Designing a minibinder against an SRPBCC family protein

The target is a protein of the SRPBCC family from Microbacteriaceae, and the sequence used may be one domain of it.

Target sequence: MIRSESSVEVPRSAEDVFAFLADGTNNVKWRSGVHAIRHVRGRGVGAEFEQLLTGPGGRTMRANYRVVTSKEPTLLEFEVTAGPARPRGSFTITTVSSASCRVLFKIELEPQGVMKFVRGMIEAQVAAEVAAIQNLPRAMRNA

Starting binder, 65 residues: GRWIIKILDNGWVRVEDPDDPDGFSVELDPDEMDKPYDPDNSDEDFFLHLLYDHEIKPLLERLRR

Computed backbone of the complex, before any changes:
């Protein structure tokens, strides 16, 4: 199991941050390497997004995902449903004050088959993906 | 990682992890792997090309001096 996490404090309410992250079309604003994303269907649990992003080795890959947990404003979980890797991810949002919160972004991926021979590259990619959460405060200043 | 790359008599390459309890290995044809990656291929082909380009092809180029 490859696991990575990163957290950031955001000077916005937990409710604002949850809504921003739950709308996956915002991913282009804070994740590096998102080439395209669209909302396919649904809200809350079952919401689906089609996403293309830069993967390991700098190659474009599909990372379509579905929301599997939506507990506003504290927990949003998703699973990747199409693409070469099928990670799961979560955002845990903890209120700090009425106007600020802390967001913990985690990604987990079980390497299988050929992935085992490139584990180090996958680990680096996953670490970079969660580290992008550091962009969230800047991305939300204009939202 | 700690794994073995074997060059076979037919010019193919086999990659093995001797510590893998399942004995997982792959064999690849460098002539096919030197062709551009096609994203319509299976999920395995994405990572197979990643492995080839970053680990195997540089090794083969050094051996051809």
């Amino acid at each position: 199991m490859i696991r990575s996490e990163s957290s950031v404090e955001v000077p916005r309410s937990a409710e604002d941050v949850f809504a921003f992250l739950a709308d996956g079309t915002n991913n282009v604003k804070w994740r590096s390497g998102v080439h395209a994303i669209r909302h396919v269907r649904g809200r809350g649990v079952g919401a689906e997004f089609e996403q293309l992003l830069t993967g390991p080795g700098g190659r474009t890959m599909r990372a379509n995902y579905r929301v599997v947990t939506s507990k506003e404003p504290t927990l949003l979980e998703f699973e990747v449903t199409a693409g070469p890797a099928r990670p799961r991810g979560s955002f845990t949002i903890t209120t700090v004050s009425s106007a600020s919160c802390r967001v913990l972004f985690k990604i987990e991926l079980e390497p299988q088959g050929v992935m085992k021979f490139v584990r180090g590259m996958i680990e680096a990619q996953v670490a970079a993906e969660v580290a992008a959460i550091q962009n969230l405060p800047r991305a939300m200043r204009n939202a | 990682g700690r794994w073995i790359i074997k060059i076979l008599d037919n010019g193919w390459v086999r990659v093995e992890d001797p510590d893998d309890p399942d004995g997982f290995s792959v064999e690849l044809d460098p002539d096919e792997m030197d062709k551009p990656y096609d994203p319509d291929n299976s999920d395995e082909d994405f990572f197979l090309h990643l492995l080839y380009d970053h680990e195997i092809k540089p090794l083969l180029e050094r051996l051809r001096r």

The site on the target includes a helical stretch bearing Val114, Met115, Lys116, Phe117, Val118, Met121 and Ile122, strand residues Pro56 and Arg59 to Arg62, and loop residues including Pro84 and Gly113. Every structure and binding outcome described here comes from prediction, with nothing measured. Mutations are always in the binder, and each design is compared with the reference, the best design so far, which is initially the starting binder.

1. The first design combines Asp20Ile, Val26Asp and Leu51Glu. Asp20 forms a salt bridge with target Lys116, Val26 rests against target Phe117, and Leu51 touches Phe117 and Val118. Predicted affinity is much lower, and no reliable complex emerges. Putting two carboxylates against a hydrophobic patch while removing a charge pair is probably costly.

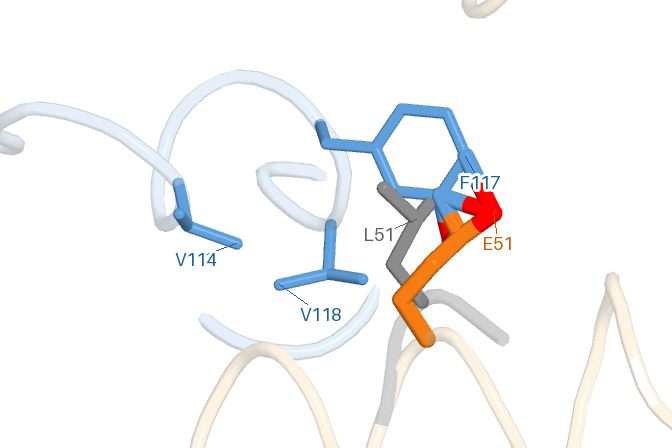
Leu51Glu beside target Val114, Phe117 and Val118, with the old side chain gray, the new one orange and target residues blue. Here and below, any dashes link polar atoms that lie close in one sampled model; the text follows the consensus of the predictions, so the two can differ.

2. Next come Glu16Leu, Ser25Arg and Glu44Asp. Glu16 and Ser25 only graze target Phe117, while Glu44 lies against target Val114. Predicted binding is essentially unchanged, so the reference stays. Leu16 still grazes Phe117, Arg25 and Asp44 make no lasting contact, and binder Asp43 leaves target Pro84. These positions appear peripheral.

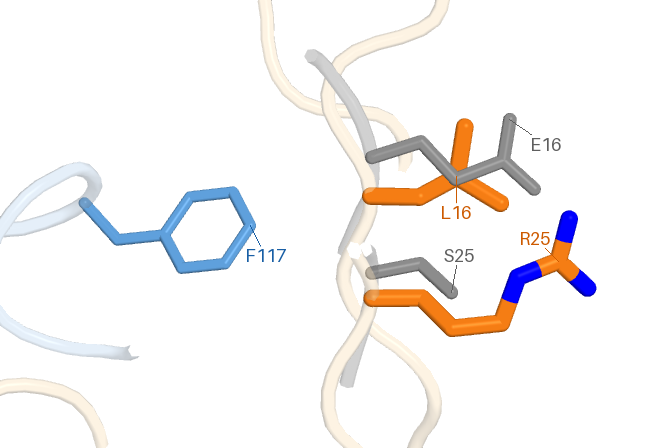
Glu16Leu and Ser25Arg with target Phe117.

3. This design carries Tyr37Val, Glu44Asp and Leu50Tyr. Tyr37 brushes target Arg59, Glu44 meets Val114, and Leu50 sits against target Pro56, Val118 and Met121. The set is predicted to be harmless, but is not adopted. Tyr50 keeps the leucine's partners, Val37 and Asp44 both engage Arg59, and binder Phe47 gains target Val118 and Met121. Losses may offset this: binder Asp53 gives up its salt bridge with Arg59, and His54 leaves Met121.

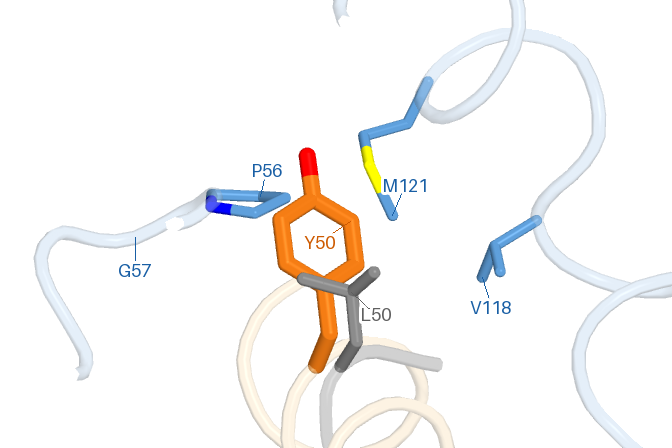
Leu50Tyr with target Pro56, Gly57, Val118 and Met121.

4. The mutations are Trp3Tyr, Phe46Leu and Asp53Ser. Trp3 touches target Phe117, Phe46 covers target Pro56, Arg59, Met61 and Pro84, and Asp53 pairs with Arg59. The calculation disfavors the combination. Tyr3 retains Phe117, but Leu46 no longer reaches Pro56 and Ser53 scarcely meets Arg59. A smaller side chain at 46 and the missing charge are both plausible causes.

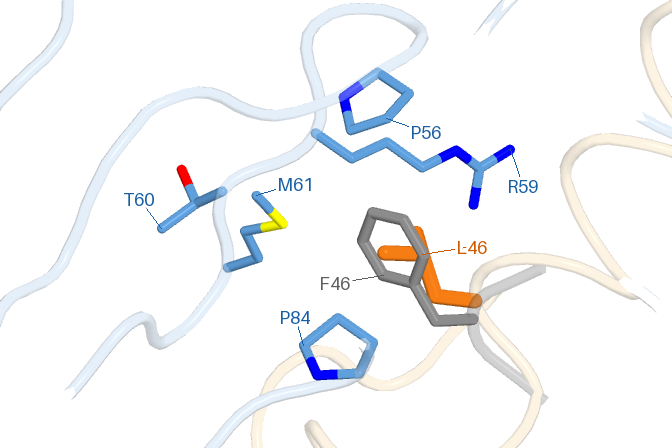
Phe46Leu with target Pro56, Arg59, Thr60, Met61 and Pro84.

5. Phe24Tyr, Val26Ile and Asp43Tyr are tried together. Phe24 contacts target Gly113, Val114 and Phe117, and Val26 contacts Phe117. Asp43 lies on target Gly83 and Pro84 and pairs with Arg86. Predicted affinity is about the same, and the reference stands. Tyr24 hydrogen-bonds to the Val114 backbone and Ile26 reaches Val114, while Tyr43 forfeits the salt bridge, so the effects may cancel.

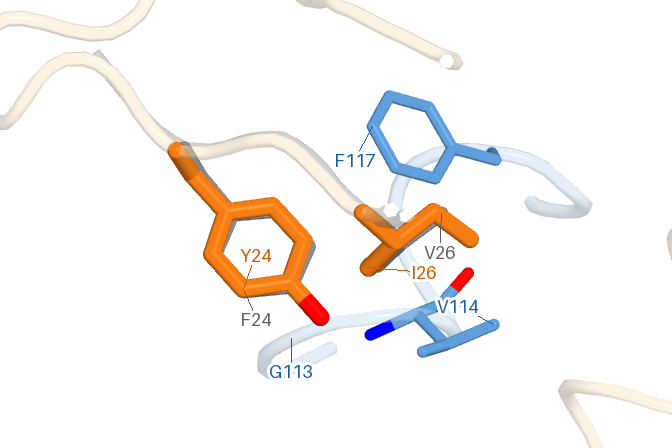
Phe24Tyr and Val26Ile with target Gly113, Val114 and Phe117.

6. Here Glu16Leu accompanies Phe47Ile and His54Leu. Glu16 is at the fringe of target Phe117, Phe47 nestles among target Pro84, Ala85, Val114, Met115 and Ile122, and His54 touches Met121. These changes are expected to reduce affinity. Leu16 and Leu54 keep the earlier contacts, but Ile47 holds only Pro84 and Val114. Isoleucine probably underfills this hydrophobic pocket, and new contacts from binder Trp3 and Glu55 do not compensate.

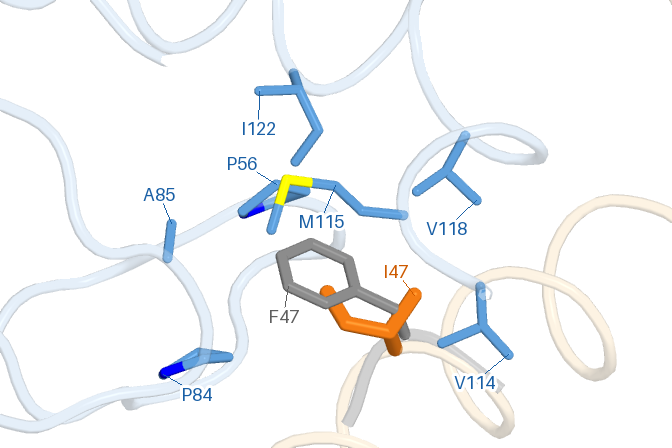
Phe47Ile with target Pro56, Pro84, Ala85, Val114, Met115, Val118 and Ile122.

7. Asp17Glu, Leu50Phe and Leu51Ser follow. Asp17 hardly touches target Phe117, whereas the leucines together cover target Pro56, Phe117, Val118 and Met121. Predicted binding is sharply reduced, with no trustworthy binding arrangement. Since design 3 tolerates a ring at 50, suspicion falls on Ser51, which removes hydrophobic surface facing the target helix.

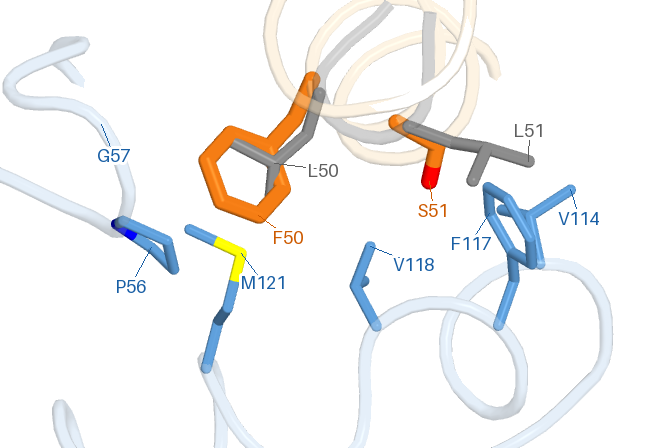
Leu50Phe and Leu51Ser with target Pro56, Gly57, Val114, Phe117, Val118 and Met121.

8. This design introduces Trp3Asn, Phe46Trp and Leu50Val. Trp3 leans on target Phe117, Phe46 spans target Pro56, Arg59, Met61 and Pro84, and Leu50 meets Pro56, Val118 and Met121. Predicted affinity is higher, and this becomes the reference. Asn3 keeps Phe117 and hydrogen-bonds to its backbone. Trp46 adds target Gly55 and Thr60, with a hydrogen bond to the Thr60 backbone, while Val50 touches only Met121. The smaller valine may make room for the indole one helical turn away, though no mutation is tested alone.

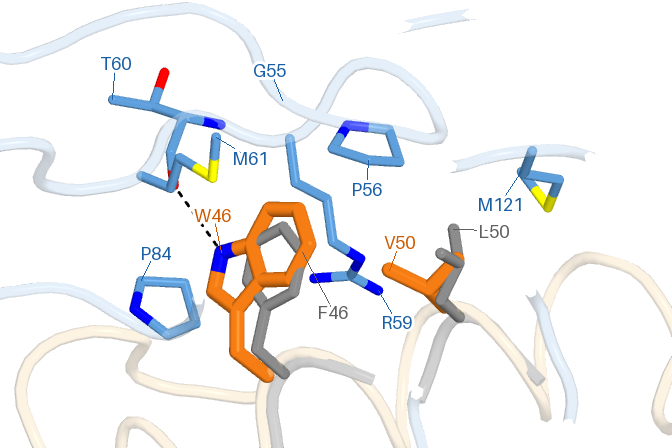
Phe46Trp and Leu50Val with target Gly55, Pro56, Arg59, Thr60, Met61, Pro84 and Met121.

9. Val15Ala, Leu48Lys and Val50Ile alter residues that touch target Phe117, Val114 and Met121, respectively. Together they are predicted to be harmful. All those contacts survive, and Ile50 adds target Arg59 and Val118, so contacts alone do not explain the result. Alanine may weaken the binder's strand, or lysine may be a poor neighbor for Val114.

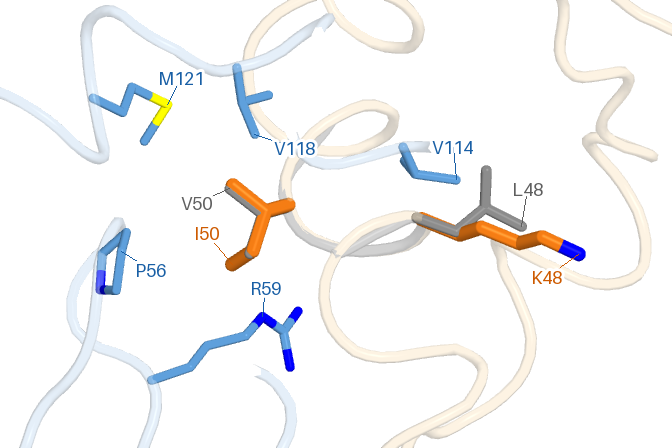
Val50Ile and Leu48Lys with target Pro56, Arg59, Val114, Val118 and Met121.

10. The next set is Asp9Pro, Asp43Ala and Phe47Trp. Asp9 has no stable target contact, and Asp43 now pairs with target Arg62 while touching Gly83 and Pro84. Phe47 occupies the pocket of target Pro84, Ala85, Val114, Met115, Val118 and Ile122. The calculation favors this design, making it the reference. Trp47 trades Ala85 for Pro56 and hydrogen-bonds to the Pro84 backbone, Ala43 keeps only Pro84, and Pro9 stays off the target. The indole plausibly fills the pocket better while satisfying a backbone carbonyl, though the other mutations may contribute.

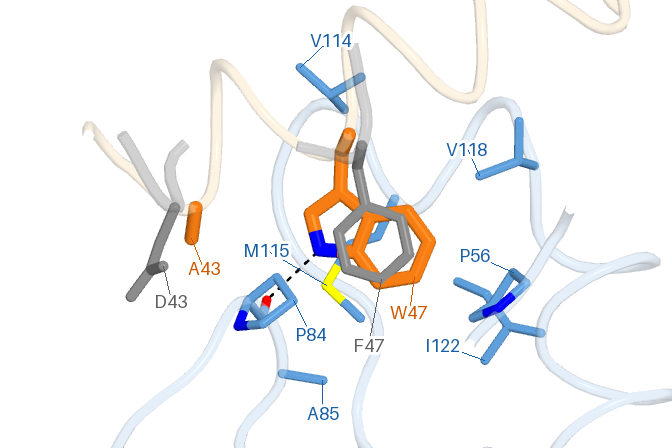
Phe47Trp and Asp43Ala with target Pro56, Pro84, Ala85, Val114, Met115, Val118 and Ile122.

11. Val15Lys, Ala43Thr and His54Met replace residues resting on target Phe117, Pro84 and Met121, respectively. Predicted affinity is far lower, and no dependable complex is obtained. Burying a lysine beside Phe117 is a likely cause, although the other two mutations cannot be cleared.

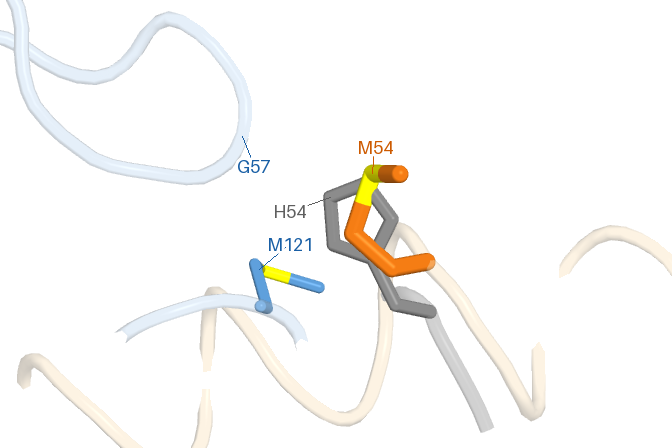
His54Met with target Gly57 and Met121.

12. Val15Ile is combined with Trp46Phe and Trp47Tyr. Val15 touches target Phe117, while the tryptophans cover the surface around target Pro56 and Pro84 and bond to the Thr60 and Pro84 backbones. Predicted binding is reduced. Ile15 retains Phe117, but both hydrogen bonds disappear, both smaller rings lose Pro56, and Tyr47 also loses Val118. This suggests that aromatic character alone does not replace the indoles' reach and NH donors.

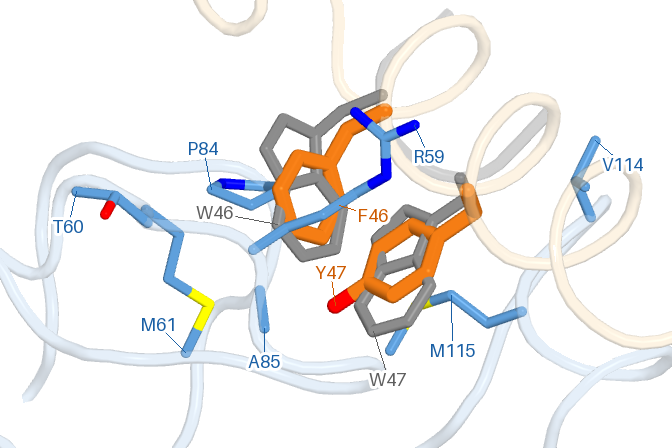
Trp47Tyr and Trp46Phe with target Arg59, Thr60, Met61, Pro84, Ala85, Val114 and Met115.

13. Now come Glu16Lys, Asp17Tyr and Val26Asn. The two acidic residues skim target Phe117, and Val26 presses against it. The trio is expected to reduce affinity. Tyr17 gains contact with target Lys116 and Phe117, Lys16 remains marginal, and Asn26 still meets Phe117, while binder Leu51 loses target Val114. A polar amide may suit this hydrophobic spot poorly, consistent with Asp26 in design 1.

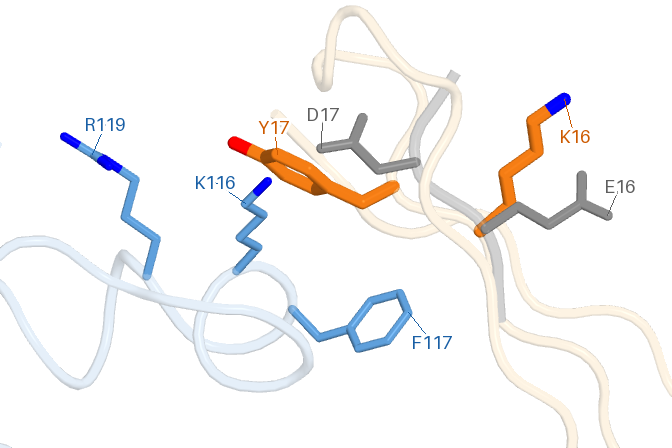
Asp17Tyr and Glu16Lys with target Lys116, Phe117 and Arg119.

14. This design has Gly1Ser, Phe24Tyr and Glu55Ile. Only Phe24 steadily touches the target, at Gly113 and Phe117. The mutations are expected to enhance affinity, and all pass into the new reference. Tyr24 adds a hydrogen bond to the target Val114 backbone, Ile55 lightly touches Phe117 and Val118, and Ser1 stays clear. The hydroxyl may help, but design 5 has the same bond with no net predicted gain, so a nonpolar residue at 55 may matter too.

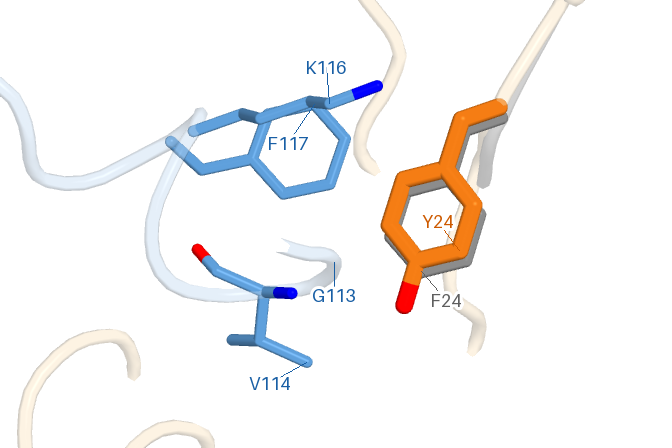
Phe24Tyr with target Gly113, Val114, Lys116 and Phe117.

15. Asn3Trp and Ile55Glu restore starting residues, alongside Asn41Asp. Asn3 bonds to the target Phe117 backbone, Ile55 grazes Phe117 and Val118, and Asn41 has no regular partner. Predicted affinity is lower. Trp3 touches Phe117 without the hydrogen bond, and neither Asp41 nor Glu55 engages the target. The lost bond or the lost nonpolar edge could be responsible.

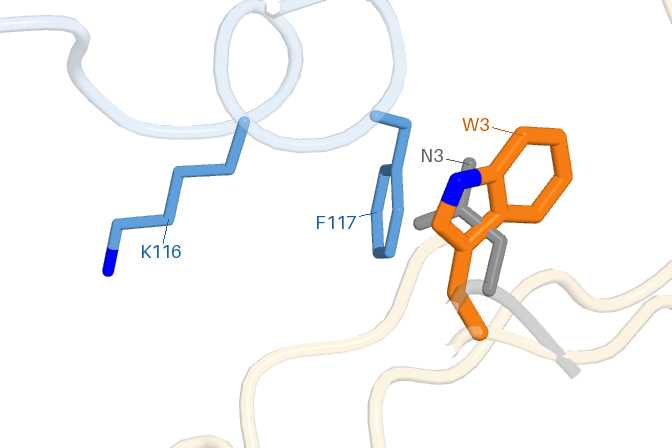
Asn3Trp with target Lys116 and Phe117.

16. The mutations are Ser25Val, Lys35Glu and His54Asn. Ser25 brushes target Phe117, Lys35 makes no persistent contact, and His54 lies against target Gly57 and Met121. The calculation strongly disfavors them. Asn54 keeps Met121 but loses Gly57, and Val25 and Glu35 are off the target. Such modest contact changes leave the size of the drop unexplained.

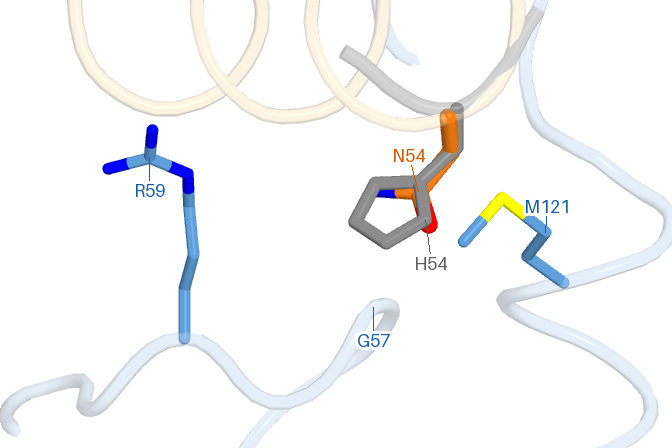
His54Asn with target Gly57, Arg59 and Met121.

17. Asn3Glu, Tyr37Asn and Glu44Asp come next. Asn3 hydrogen-bonds to the target Phe117 backbone, Tyr37 now hydrogen-bonds to target Arg59, and Glu44 just reaches Val114. The set is predicted to be very harmful, yielding no credible complex. Asp44 is tolerated in designs 2 and 3, which points toward the other two. Glutamate cannot donate a side-chain hydrogen bond, and Asn37 may be too short to reach Arg59.

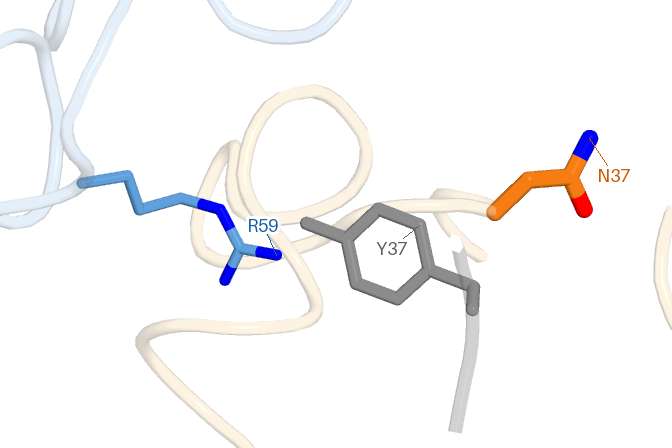
Tyr37Asn, overlaid on the reference pose, with target Arg59.

18. Glu16Met is joined by Asp20Thr and Asp53Asn. Glu16 skims target Phe117, while Asp20 and Asp53 form salt bridges with target Lys116 and Arg59. Predicted binding is greatly reduced. Met16 remains marginal, Thr20 loses the target, and Asn53 touches Arg59 without charge pairing. Removing both salt bridges is the likely cause, since design 3 absorbs the loss of the Arg59 bridge.

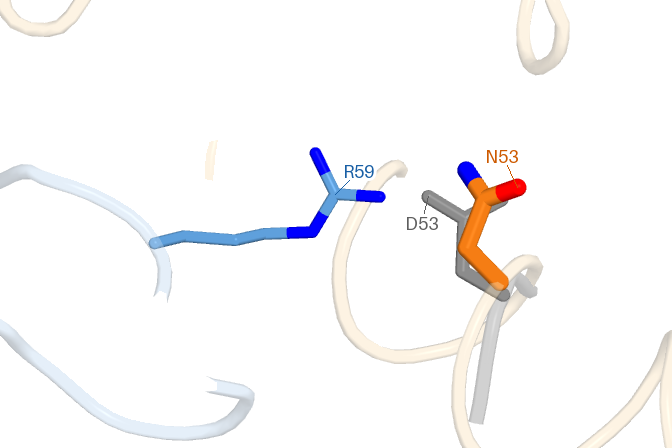
Asp53Asn with target Arg59.

The best design overall is design 14, with far higher predicted affinity than the start and a confidently modelled interface. It carries Gly1Ser, Trp3Asn, Asp9Pro, Phe24Tyr, Asp43Ala, Phe46Trp, Phe47Trp, Leu50Val and Glu55Ile.

Final sequence: SRNIIKILPNGWVRVEDPDDPDGYSVELDPDEMDKPYDPDNSAEDWWLHVLYDHIIKPLLERLRR

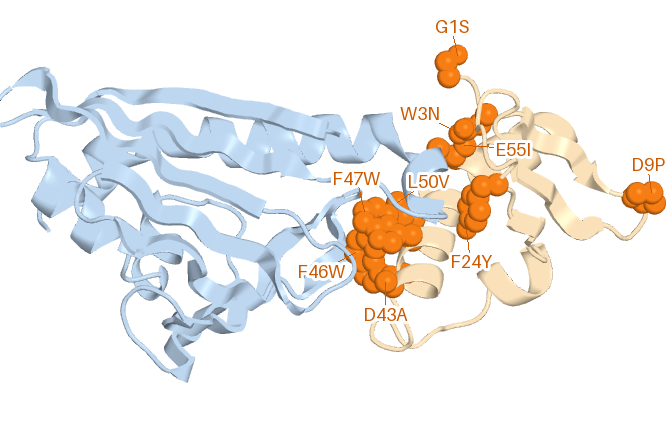
The final complex, with the target pale blue, the binder pale orange and side chains that differ from the start as orange spheres.

What does this target want from a binder? Because mutations come in groups, the answers for single positions are inferences. The predictions favor tryptophan at binder position 47, in the pocket between target Pro84 and the helix, and at 46, against target Arg59, Met61 and Pro84, with valine nearby at 50. They favor nonpolar residues around target Phe117 and Val114: Val15, Val26, Leu48, Leu51 and, at the edge, Ile55.

Around this core, the predictions favor hydrogen bonds to the target backbone from binder Asn3, Tyr24 and Trp47. They also favor keeping Asp20 and Asp53 opposite target Lys116 and Arg59, Tyr37 near Arg59, and His54 against Gly57 and Met121. The changes to avoid, by these calculations, are smaller side chains at 46 and 47, charged or polar residues at 15, 26 and 51, and removal of both aspartates' charges together.